# Binding a strand face and its arginine-rich rim

The surface that the binder covers on the MaoC-like domain-containing protein of *Diacronema lutheri* is a face of β-strands, where serines lie among nonpolar side chains, with a helical, arginine-rich rim alongside. An 81-residue minibinder meets it with three strands and an acidic loop.

Target sequence: MAVQIARRLPAVLSVGDVALASRILRAEDVRAFGELASDFNPLHFDAEFAARSRFGRPVVHGMLYATIFNAIIAVSLPGAVHVSQAFEFRLPVFVGDEITARLEVRSVVQAHRLVSFAESCVNQRGEEVLTGSASLMAPRRFLRPLKERGV

Starting binder sequence: MDSNGIVERIGPDRFRIELQAFDITFSPEDEEDDDNLAGANVFFTSQIFEVEAPGVSLAEMEARAAALAAEFRAEVEAALQ

Modelled complex:
Amino acid sequence: MAVQIARRLPAVLSVGDVALASRILRAEDVRAFGELASDFNPLHFDAEFAARSRFGRPVVHGMLYATIFNAIIAVSLPGAVHVSQAFEFRLPVFVGDEITARLEVRSVVQAHRLVSFAESCVNQRGEEVLTGSASLMAPRRFLRPLKERGV
Amino acid sequence: MDSNGIVERIGPDRFRIELQAFDITFSPEDEEDDDNLAGANVFFTSQIFEVEAPGVSLAEMEARAAALAAEFRAEVEAALQ
Repeated sequence: MAVQIARRLPAVLSVGDVALASRILRAEDVRAFGELASDFNPLHFDAEFAARSRFGRPVVHGMLYATIFNAIIAVSLPGAVHVSQAFEFRLPVFVGDEITARLEVRSVVQAHRLVSFAESCVNQRGEEVLTGSASLMAPRRFLRPLKERGV
Repeated sequence: MDSNGIVERIGPDRFRIELQAFDITFSPEDEEDDDNLAGANVFFTSQIFEVEAPGVSLAEMEARAAALAAEFRAEVEAALQ
């Protein structure tokens, strides 16, 4: 299933602004991502291999569901460019899980066109599976009201 | 080079801290074009960590993070010499 965006970022960003989006992780998504990324680690695909791991079952690639943040950015801030991204993977994610990603604006530095976000993902049980942050350069139209640009 | 300290409270006594050091510049043409990010000259580095700080307010932690970010920037500047 495609990403479902429940809340976009507003047209002009302020500290505290929040976006939300979710995705149900399906087996075909894992296969497609593995093919695209050339990531065929048996931890993601082989039930017997995963059963011997501390996870017990094949796990979904963390980098797969982290793309939900990118989907939010693409629709909310066209033209924005990632400068830095950091993730900490807290809990495993399995096929069938619904992952909800949250972005919150934590900093806007207009002089450098720099915006920084707190990032998190929770599963359908409310458990935090990923935390992180992102810093982006954003077109200036997203960082100040149109009226202040003297247009 | 500039710095920024970003603080998120993630529990009653626990904070996530990001220290940033950066220098982002644009050509004169790009400075006048609100929508164009092409040609930006970017330096950015950061440290992220969590701390347990019982009894510390968010405002106090923000002040500490700002000071730590300035120190981080100075260390990065020294390393680039």

All structures and outcomes here are computed predictions, plausible but untested by measurement. Each design is made from the incumbent, the best binder so far, and compared with it. Substitutions always refer to the binder and carry forward only when their design becomes the incumbent.

## The strand face and its margins

Gln20→Leu with Leu37→Phe gives weaker predicted binding. In the starting binder, Gln20 on strand 2 hydrogen-bonds to target Ser116 and Ser135, while loop residue Leu37 rests against target Met137, Ala138 and Pro139. Leucine cannot replace glutamine's side-chain hydrogen bonds, a plausible cost, but this design cannot be placed reliably on the target, so its contacts are unknown.

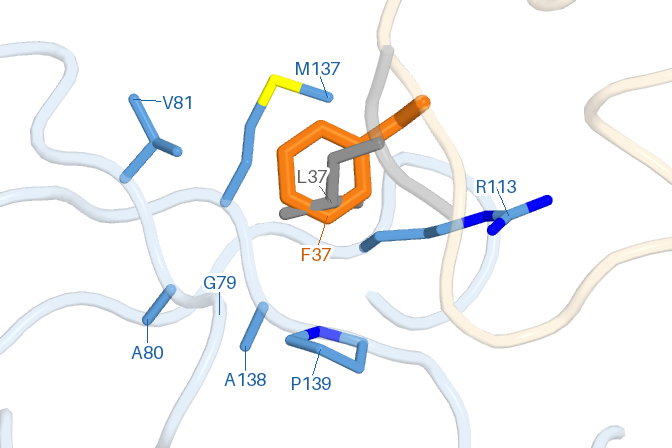
Leu37→Phe is shown with the old side chain gray, the new one orange and target residues, including Met137, Ala138 and Pro139, blue. Dashes in these pictures mark polar contacts in a single prediction; some don't hold up in repeat predictions, and the text doesn't count them.

Asn4→Gln, on strand 1, is superior by the score and gives a new incumbent. Both amides hydrogen-bond to target Ser107, though glutamine's extra reach may improve the geometry. Elsewhere, binder Arg16 trades a hydrogen bond to the backbone of target Gly132 for one to Ser133 and a salt bridge with Glu88, so the benefit may be partly indirect.

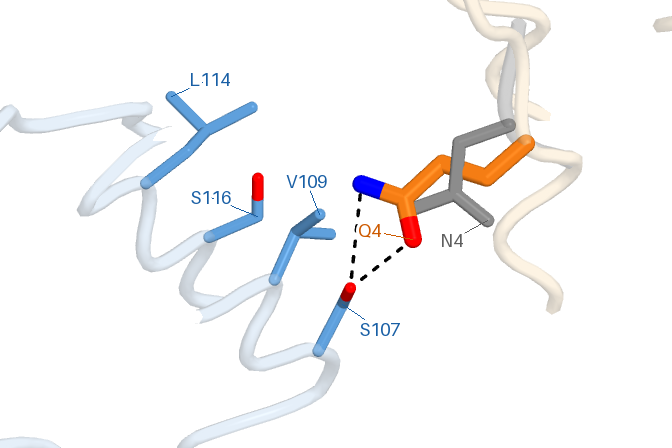
Asn4→Gln is shown beside target Ser107, Val109 and Ser116.

Val7→Ala with Glu18→Gln is computed to be unfavorable. Position 7 keeps its backbone hydrogen bond to target Arg106, and position 18 on strand 2 still bonds to target Ser133. The cost may lie with nearby binder Arg16, which leaves target Glu88, Gly132 and Ser133 and approaches the positive Arg90.

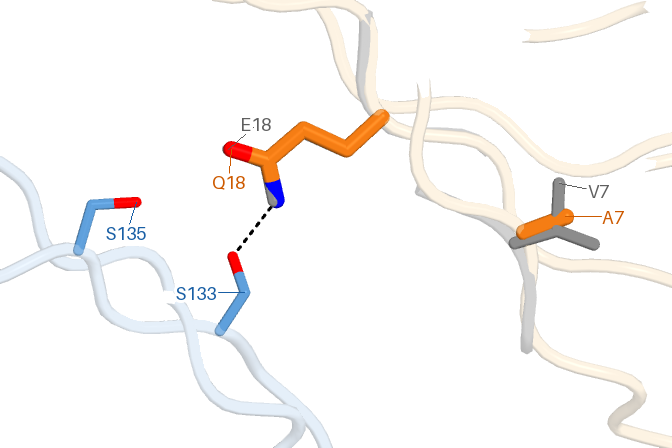
Glu18→Gln and Val7→Ala are shown with target Ser133 and Ser135.

With Ile6→Arg, predicted binding is much weaker. The isoleucine on strand 1 lies against target Arg106 and Ser107, whereas arginine keeps only Arg106, a residue likely to repel it. Hydrogen bonds from binder Arg16 to target Ser133 and from binder Gln20 to target Ser116 also disappear, suggesting that the disturbance reaches strand 2.

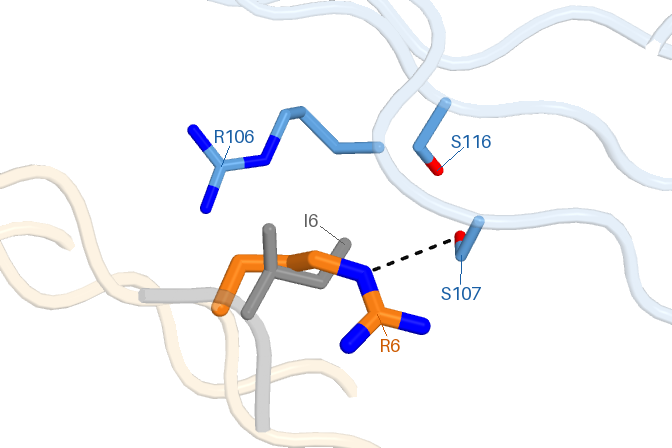
Ile6→Arg is shown against target Arg106, Ser107 and Ser116.

## The helical rim

Asp2→Gln with Asp34→Trp is inferior by the score. Gln2 still hydrogen-bonds to target His112 but no longer nestles against it. In the loop, Trp34 touches target Arg140 yet loses aspartate's backbone-to-backbone hydrogen bond with it, along with salt bridges to Arg140 and Arg144. The backbone of binder Asp33 also releases target Arg113. A bulky ring may unsettle the loop, although either substitution could be responsible.

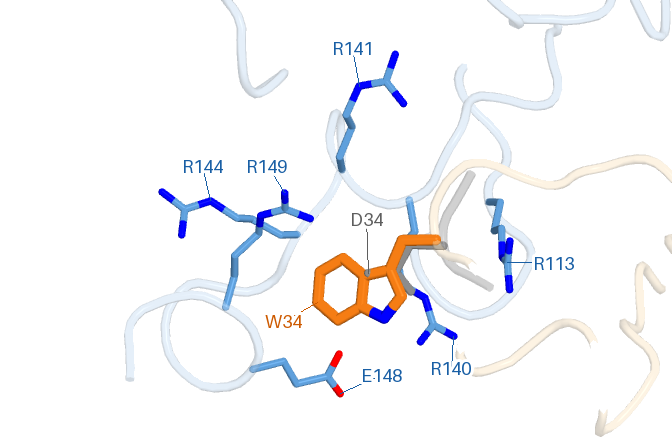
Asp34→Trp is shown among target Arg113, Arg140, Arg144 and Arg149.

Ile24→Val, on strand 2, weakens predicted binding. Valine preserves the backbone hydrogen bond to target His112 and the packing with His112 and Met137, but falls short of Leu114. Isoleucine's additional carbon appears to fill useful nonpolar space, and new contacts from binder Phe26 and Glu31 do not compensate.

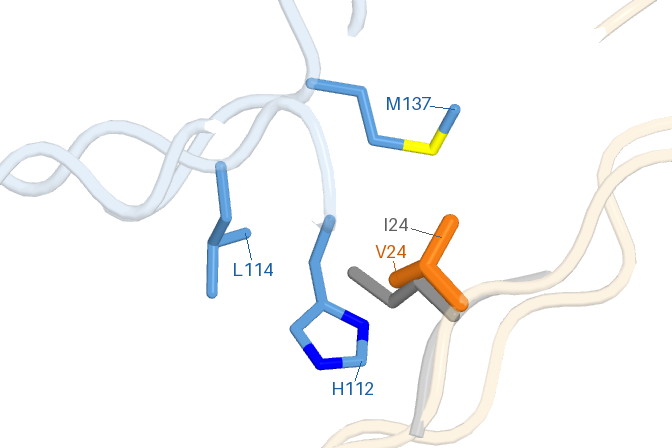
Ile24→Val is shown with target His112, Leu114 and Met137.

Asp34→Glu leaves predicted binding essentially unchanged, and the incumbent stays. The longer acid retains the backbone pairing and packing with target Arg140 and the salt bridge to Arg144. Its salt bridge to Arg140 is lost, which suggests that this particular charge pair is dispensable.

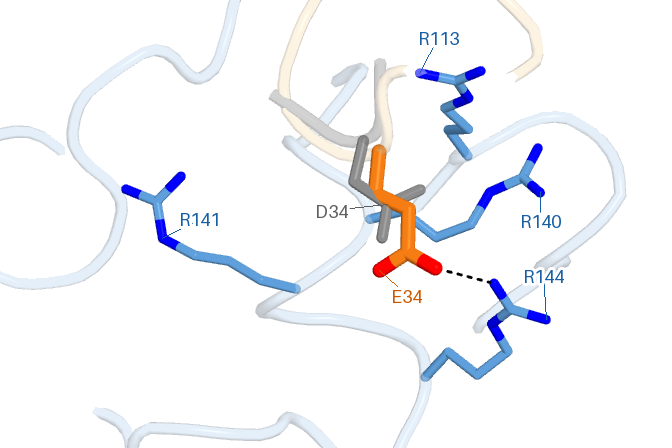
Asp34→Glu is shown near target Arg140, Arg141 and Arg144.

## Across the face and rim

Arg16→Tyr with Glu31→Ala is computed to be unfavorable. Tyr16 hydrogen-bonds to target Ser133 but gives up the Glu88 salt bridge and the Gly132 contact. In the loop, Ala31 bonds to target Arg113 and Arg140 through its backbone, without glutamate's salt bridges to them. Both substitutions remove complementary charge, and either may contribute.

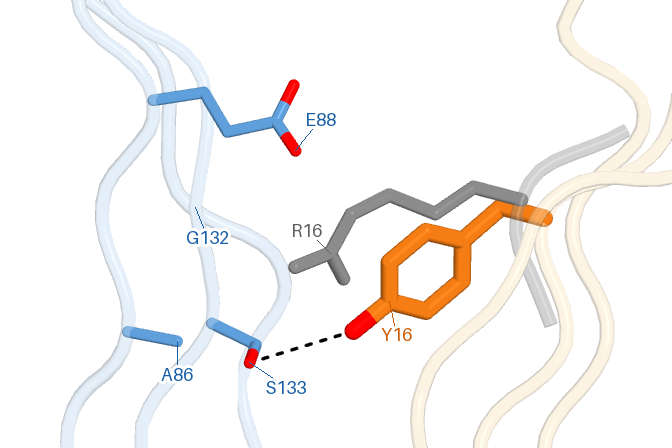
Arg16→Tyr is shown beside target Glu88, Gly132 and Ser133.

Phe26→Tyr with Val42→Pro makes predicted binding stronger, and both enter the incumbent. Loop residue Tyr26 keeps phenylalanine's contact with target Arg113, and now also lies against His112 and hydrogen-bonds to its backbone. Pro42 on strand 3 touches target Met137 as valine does. The added hydroxyl is an attractive explanation, but proline's restriction of the backbone could also help.

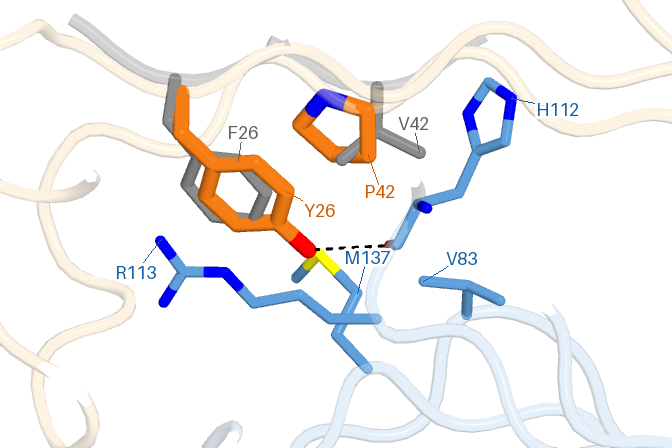
Phe26→Tyr and Val42→Pro are shown with target His112, Arg113 and Met137.

Glu31→Leu with Leu37→Tyr is inferior by the score. Leu31 loses the salt bridge to target Arg140 and only grazes Arg113. Tyr37 keeps leucine's packing, extends it to target Val81, and hydrogen-bonds to the target backbone at Gly79, Val81 and Met137. Added contacts need not improve a design: the lost charge, or the cost of stripping water from a hydroxyl, may outweigh them.

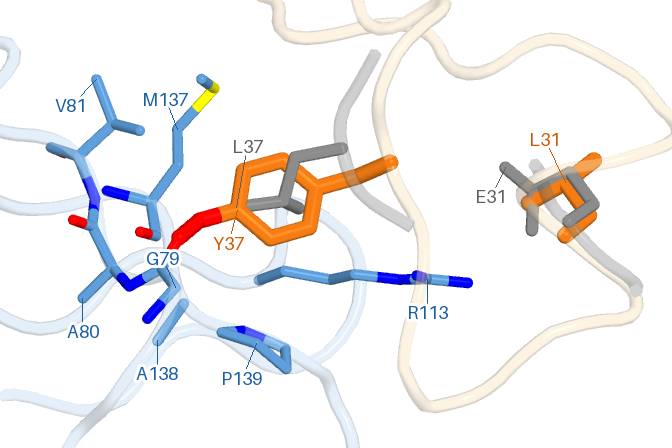
Leu37→Tyr and Glu31→Leu are shown with target Gly79, Val81, Arg113 and Met137.

Glu8→Ala with Asn36→Asp is computed to be favorable, and this design becomes the incumbent. Glu8 on strand 1 forms a salt bridge with target Arg106 but also sits near the negative Glu104; alanine sheds both interactions and merely brushes target Ala118. Asp36 keeps asparagine's backbone hydrogen bond to target Arg113. Relief of repulsion at position 8 and extra negative charge near the basic rim are both plausible causes.

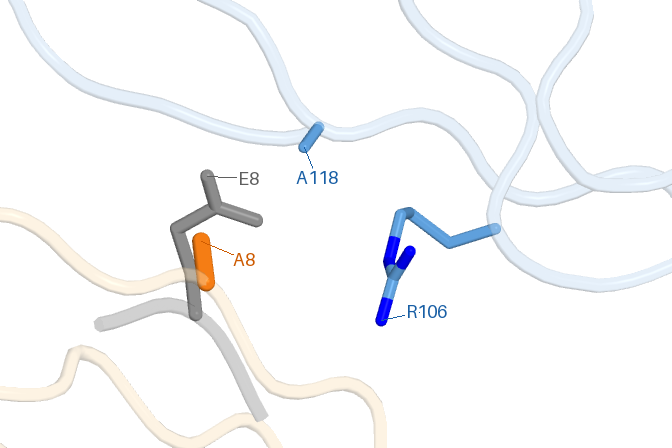
Glu8→Ala is shown next to target Arg106 and Ala118.

## The Glu88 patch and the loop's partners

Predicted binding is far weaker with Arg16→Glu. Arginine lies against target Glu88 and Gly132, pairs with the charge of Glu88 and hydrogen-bonds to Ser133. Glutamate finds no lasting contact, probably because the target's acid now repels it. Binder Val7 and Glu18 also lose their hydrogen bonds to the target.

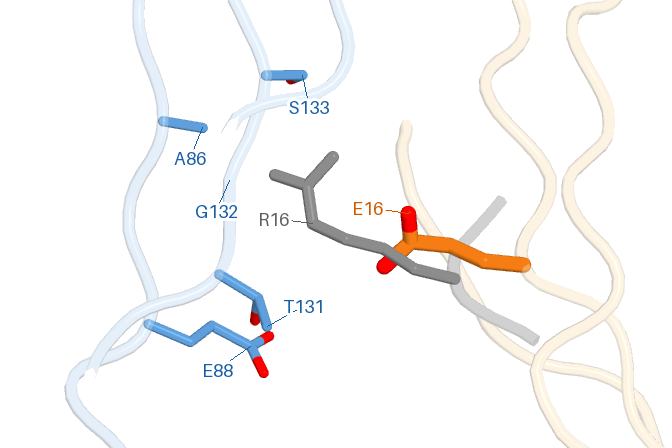
Arg16→Glu is shown facing target Glu88, Gly132 and Ser133.

Glu18→Tyr with Glu31→His is markedly inferior by the score. Tyr18 exchanges a hydrogen bond to target Ser133 for one to Glu88 and settles over Glu88, Gly132 and Ser133. Binder Arg16 meanwhile loses its hold on target Gly132 and Ser133, suggesting that the ring crowds it out. Position 31 goes from a faint contact with target Arg140 to none that persists, so its share is uncertain.

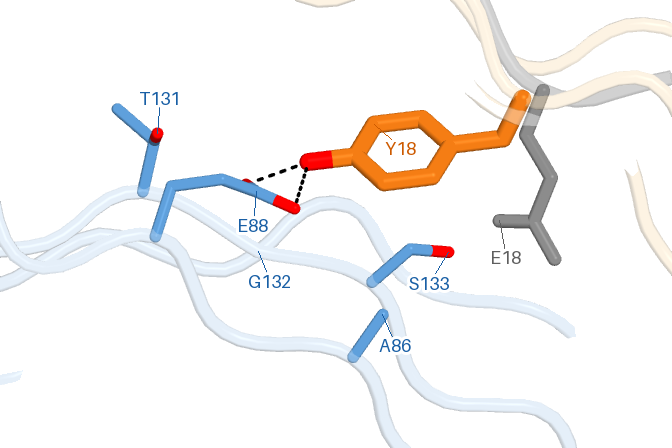
Glu18→Tyr is shown near target Glu88, Gly132 and Ser133.

Asp34→Gly with Asp35→Glu is about even by the score and is not retained. Glycine loses the salt bridges to target Arg144 and Arg149, but its backbone still pairs with Arg140 and gains a hydrogen bond to Arg113. Glu35 maintains the salt bridge to target Arg141. Backbone pairing may be what matters at position 34, since glutamate and glycine preserve it and tryptophan does not.

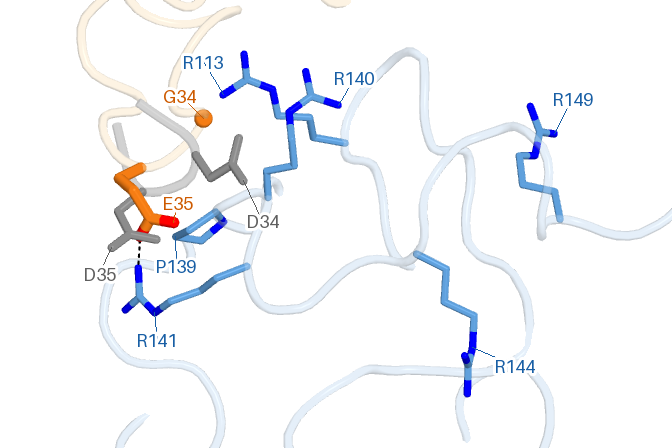
Asp34→Gly and Asp35→Glu are shown among target Arg113, Arg140, Arg141 and Arg144.

Tyr26→Ala is computed to be unfavorable. Alanine still touches target Arg113 but loses both the packing and the hydrogen bond at His112. Farther along the loop, binder Asp35 parts from target Arg141. Tyrosine may therefore help position the loop as well as make contacts of its own.

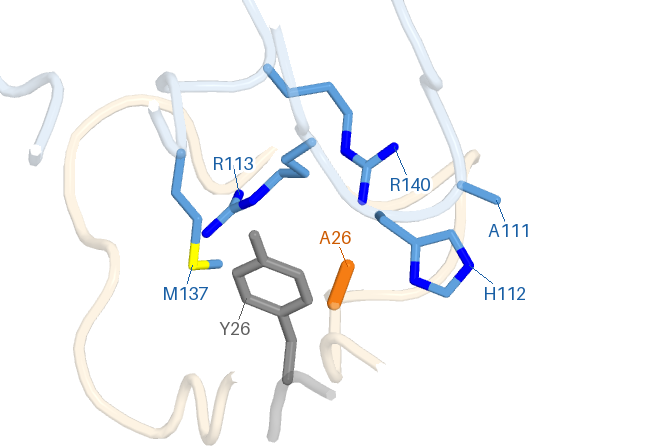
Tyr26→Ala is shown beside target His112, Arg113 and Met137.

Gln4→Val with Arg16→Tyr gives much weaker predicted binding. Valine has no amide to bond to target Ser107 and only skims that residue and Val109. Tyr16 again keeps a hydrogen bond to target Ser133 while losing Glu88 and Gly132. Removing polar anchors from both strands may explain the size of the drop.

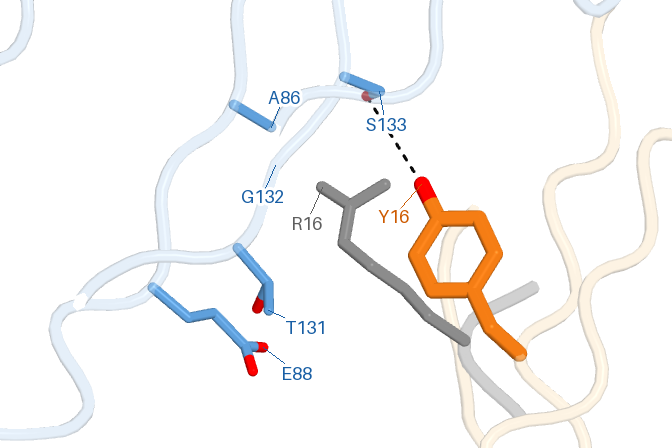
Arg16→Tyr is shown with target Glu88, Thr131, Gly132 and Ser133.

By the score, Glu31→Asp with Ile48→Leu is inferior. The shorter acid loses a marginal contact with target Arg140. On strand 3, Leu48 remains lightly in touch with target Ala86 and Ser133 but not Glu88, against which binder Arg16 also stops packing. These small changes do not clearly explain the result.

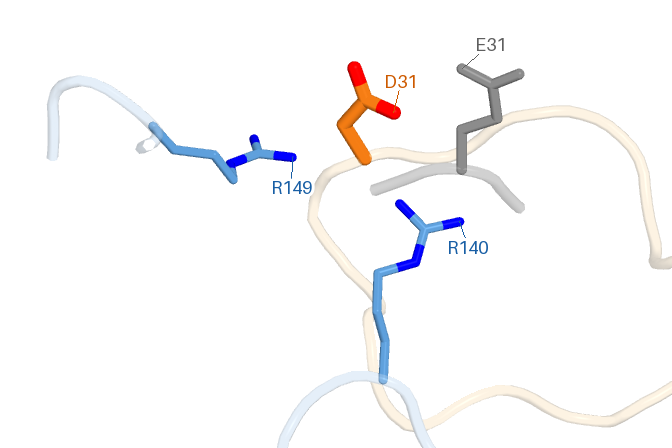
Glu31→Asp is shown with target Arg140 and Arg149.

Asp35→Glu alone is computed to be roughly neutral, leaving the incumbent in place. Either acid rests against target Arg141 and forms a salt bridge with it. The flexible arginine presumably accommodates the difference in length.

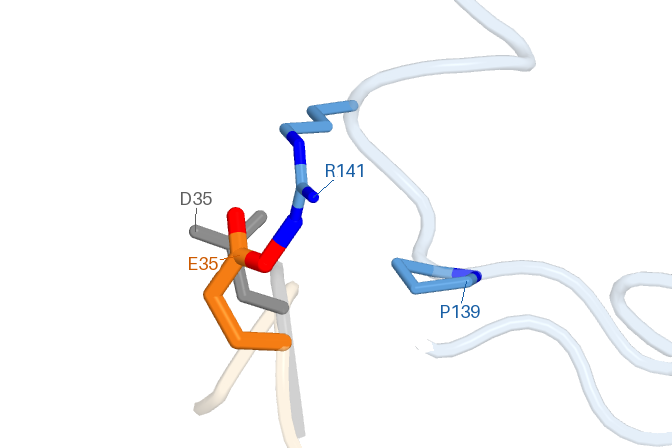
Asp35→Glu is shown next to target Pro139 and Arg141.

Arg16→Phe is computed to be strongly unfavorable. The ring contacts target Gly132 and Ser133 but can supply neither the salt bridge to Glu88 nor the hydrogen bond to Ser133. With no contacts changing elsewhere, this suggests that bulk cannot stand in for arginine's charge and hydrogen-bond donors.

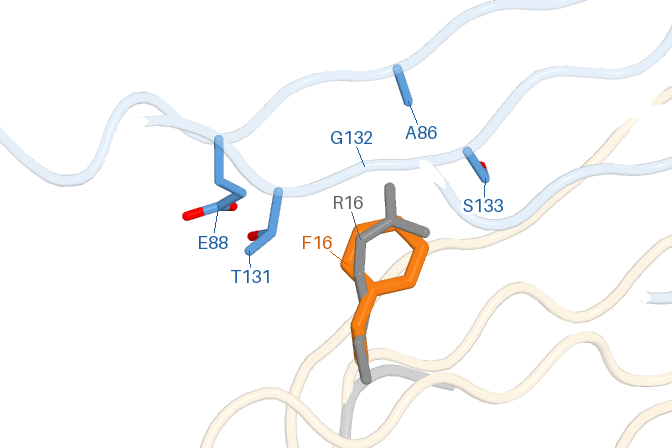
Arg16→Phe is shown alongside target Glu88, Gly132 and Ser133.

## The whole interface

The best design overall is the incumbent established by Glu8→Ala and Asn36→Asp, which also carries Asn4→Gln, Phe26→Tyr and Val42→Pro. It is far superior to the starting binder by the score, and its interface is modelled with confidence.

Final binder sequence: MDSQGIVARIGPDRFRIELQAFDITYSPEDEEDDDDLAGANPFFTSQIFEVEAPGVSLAEMEARAAALAAEFRAEVEAALQ

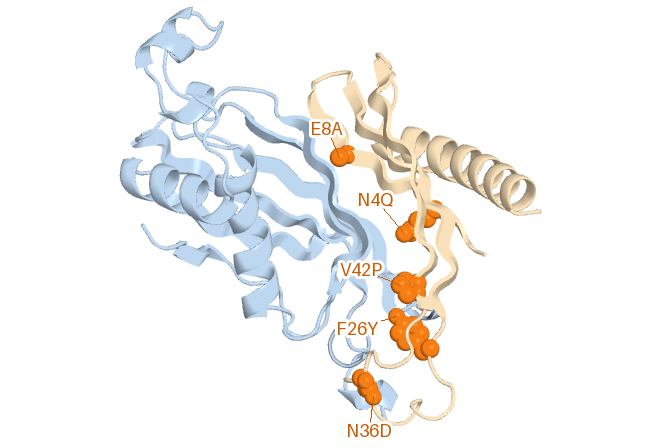
The final complex is shown with the target pale blue, the binder pale orange and side chains that differ from the start as orange spheres.

On the strand face, the predictions favor arginine at binder position 16, opposite target Glu88; every design replacing it fares worse. They also favor hydrogen-bonding side chains toward the target's serines, as binder Gln4, Glu18 and Gln20 provide. Nonpolar packing suits binder Ile6 beside target Arg106, and Ile24 where it reaches target Leu114. Binder Phe22, Leu37, Ala40, Pro42 and Phe44 cover the patch around target Leu114 and Met137, though none is tested alone.

At the rim, the predictions favor tyrosine at binder position 26 against target His112, and an acidic loop whose backbone bonds to target Arg113 and Arg140. Either acid serves at position 35, and position 34 tolerates glutamate or glycine.

The changes to avoid are those that put like charges together, as arginine at 6 or glutamate at 16 does, and those that shorten the side chain at 24 or remove the ring at 26. Aromatic residues are disfavored at 16. They also warrant caution at 18, 34 and 37, although that evidence comes only from paired substitutions.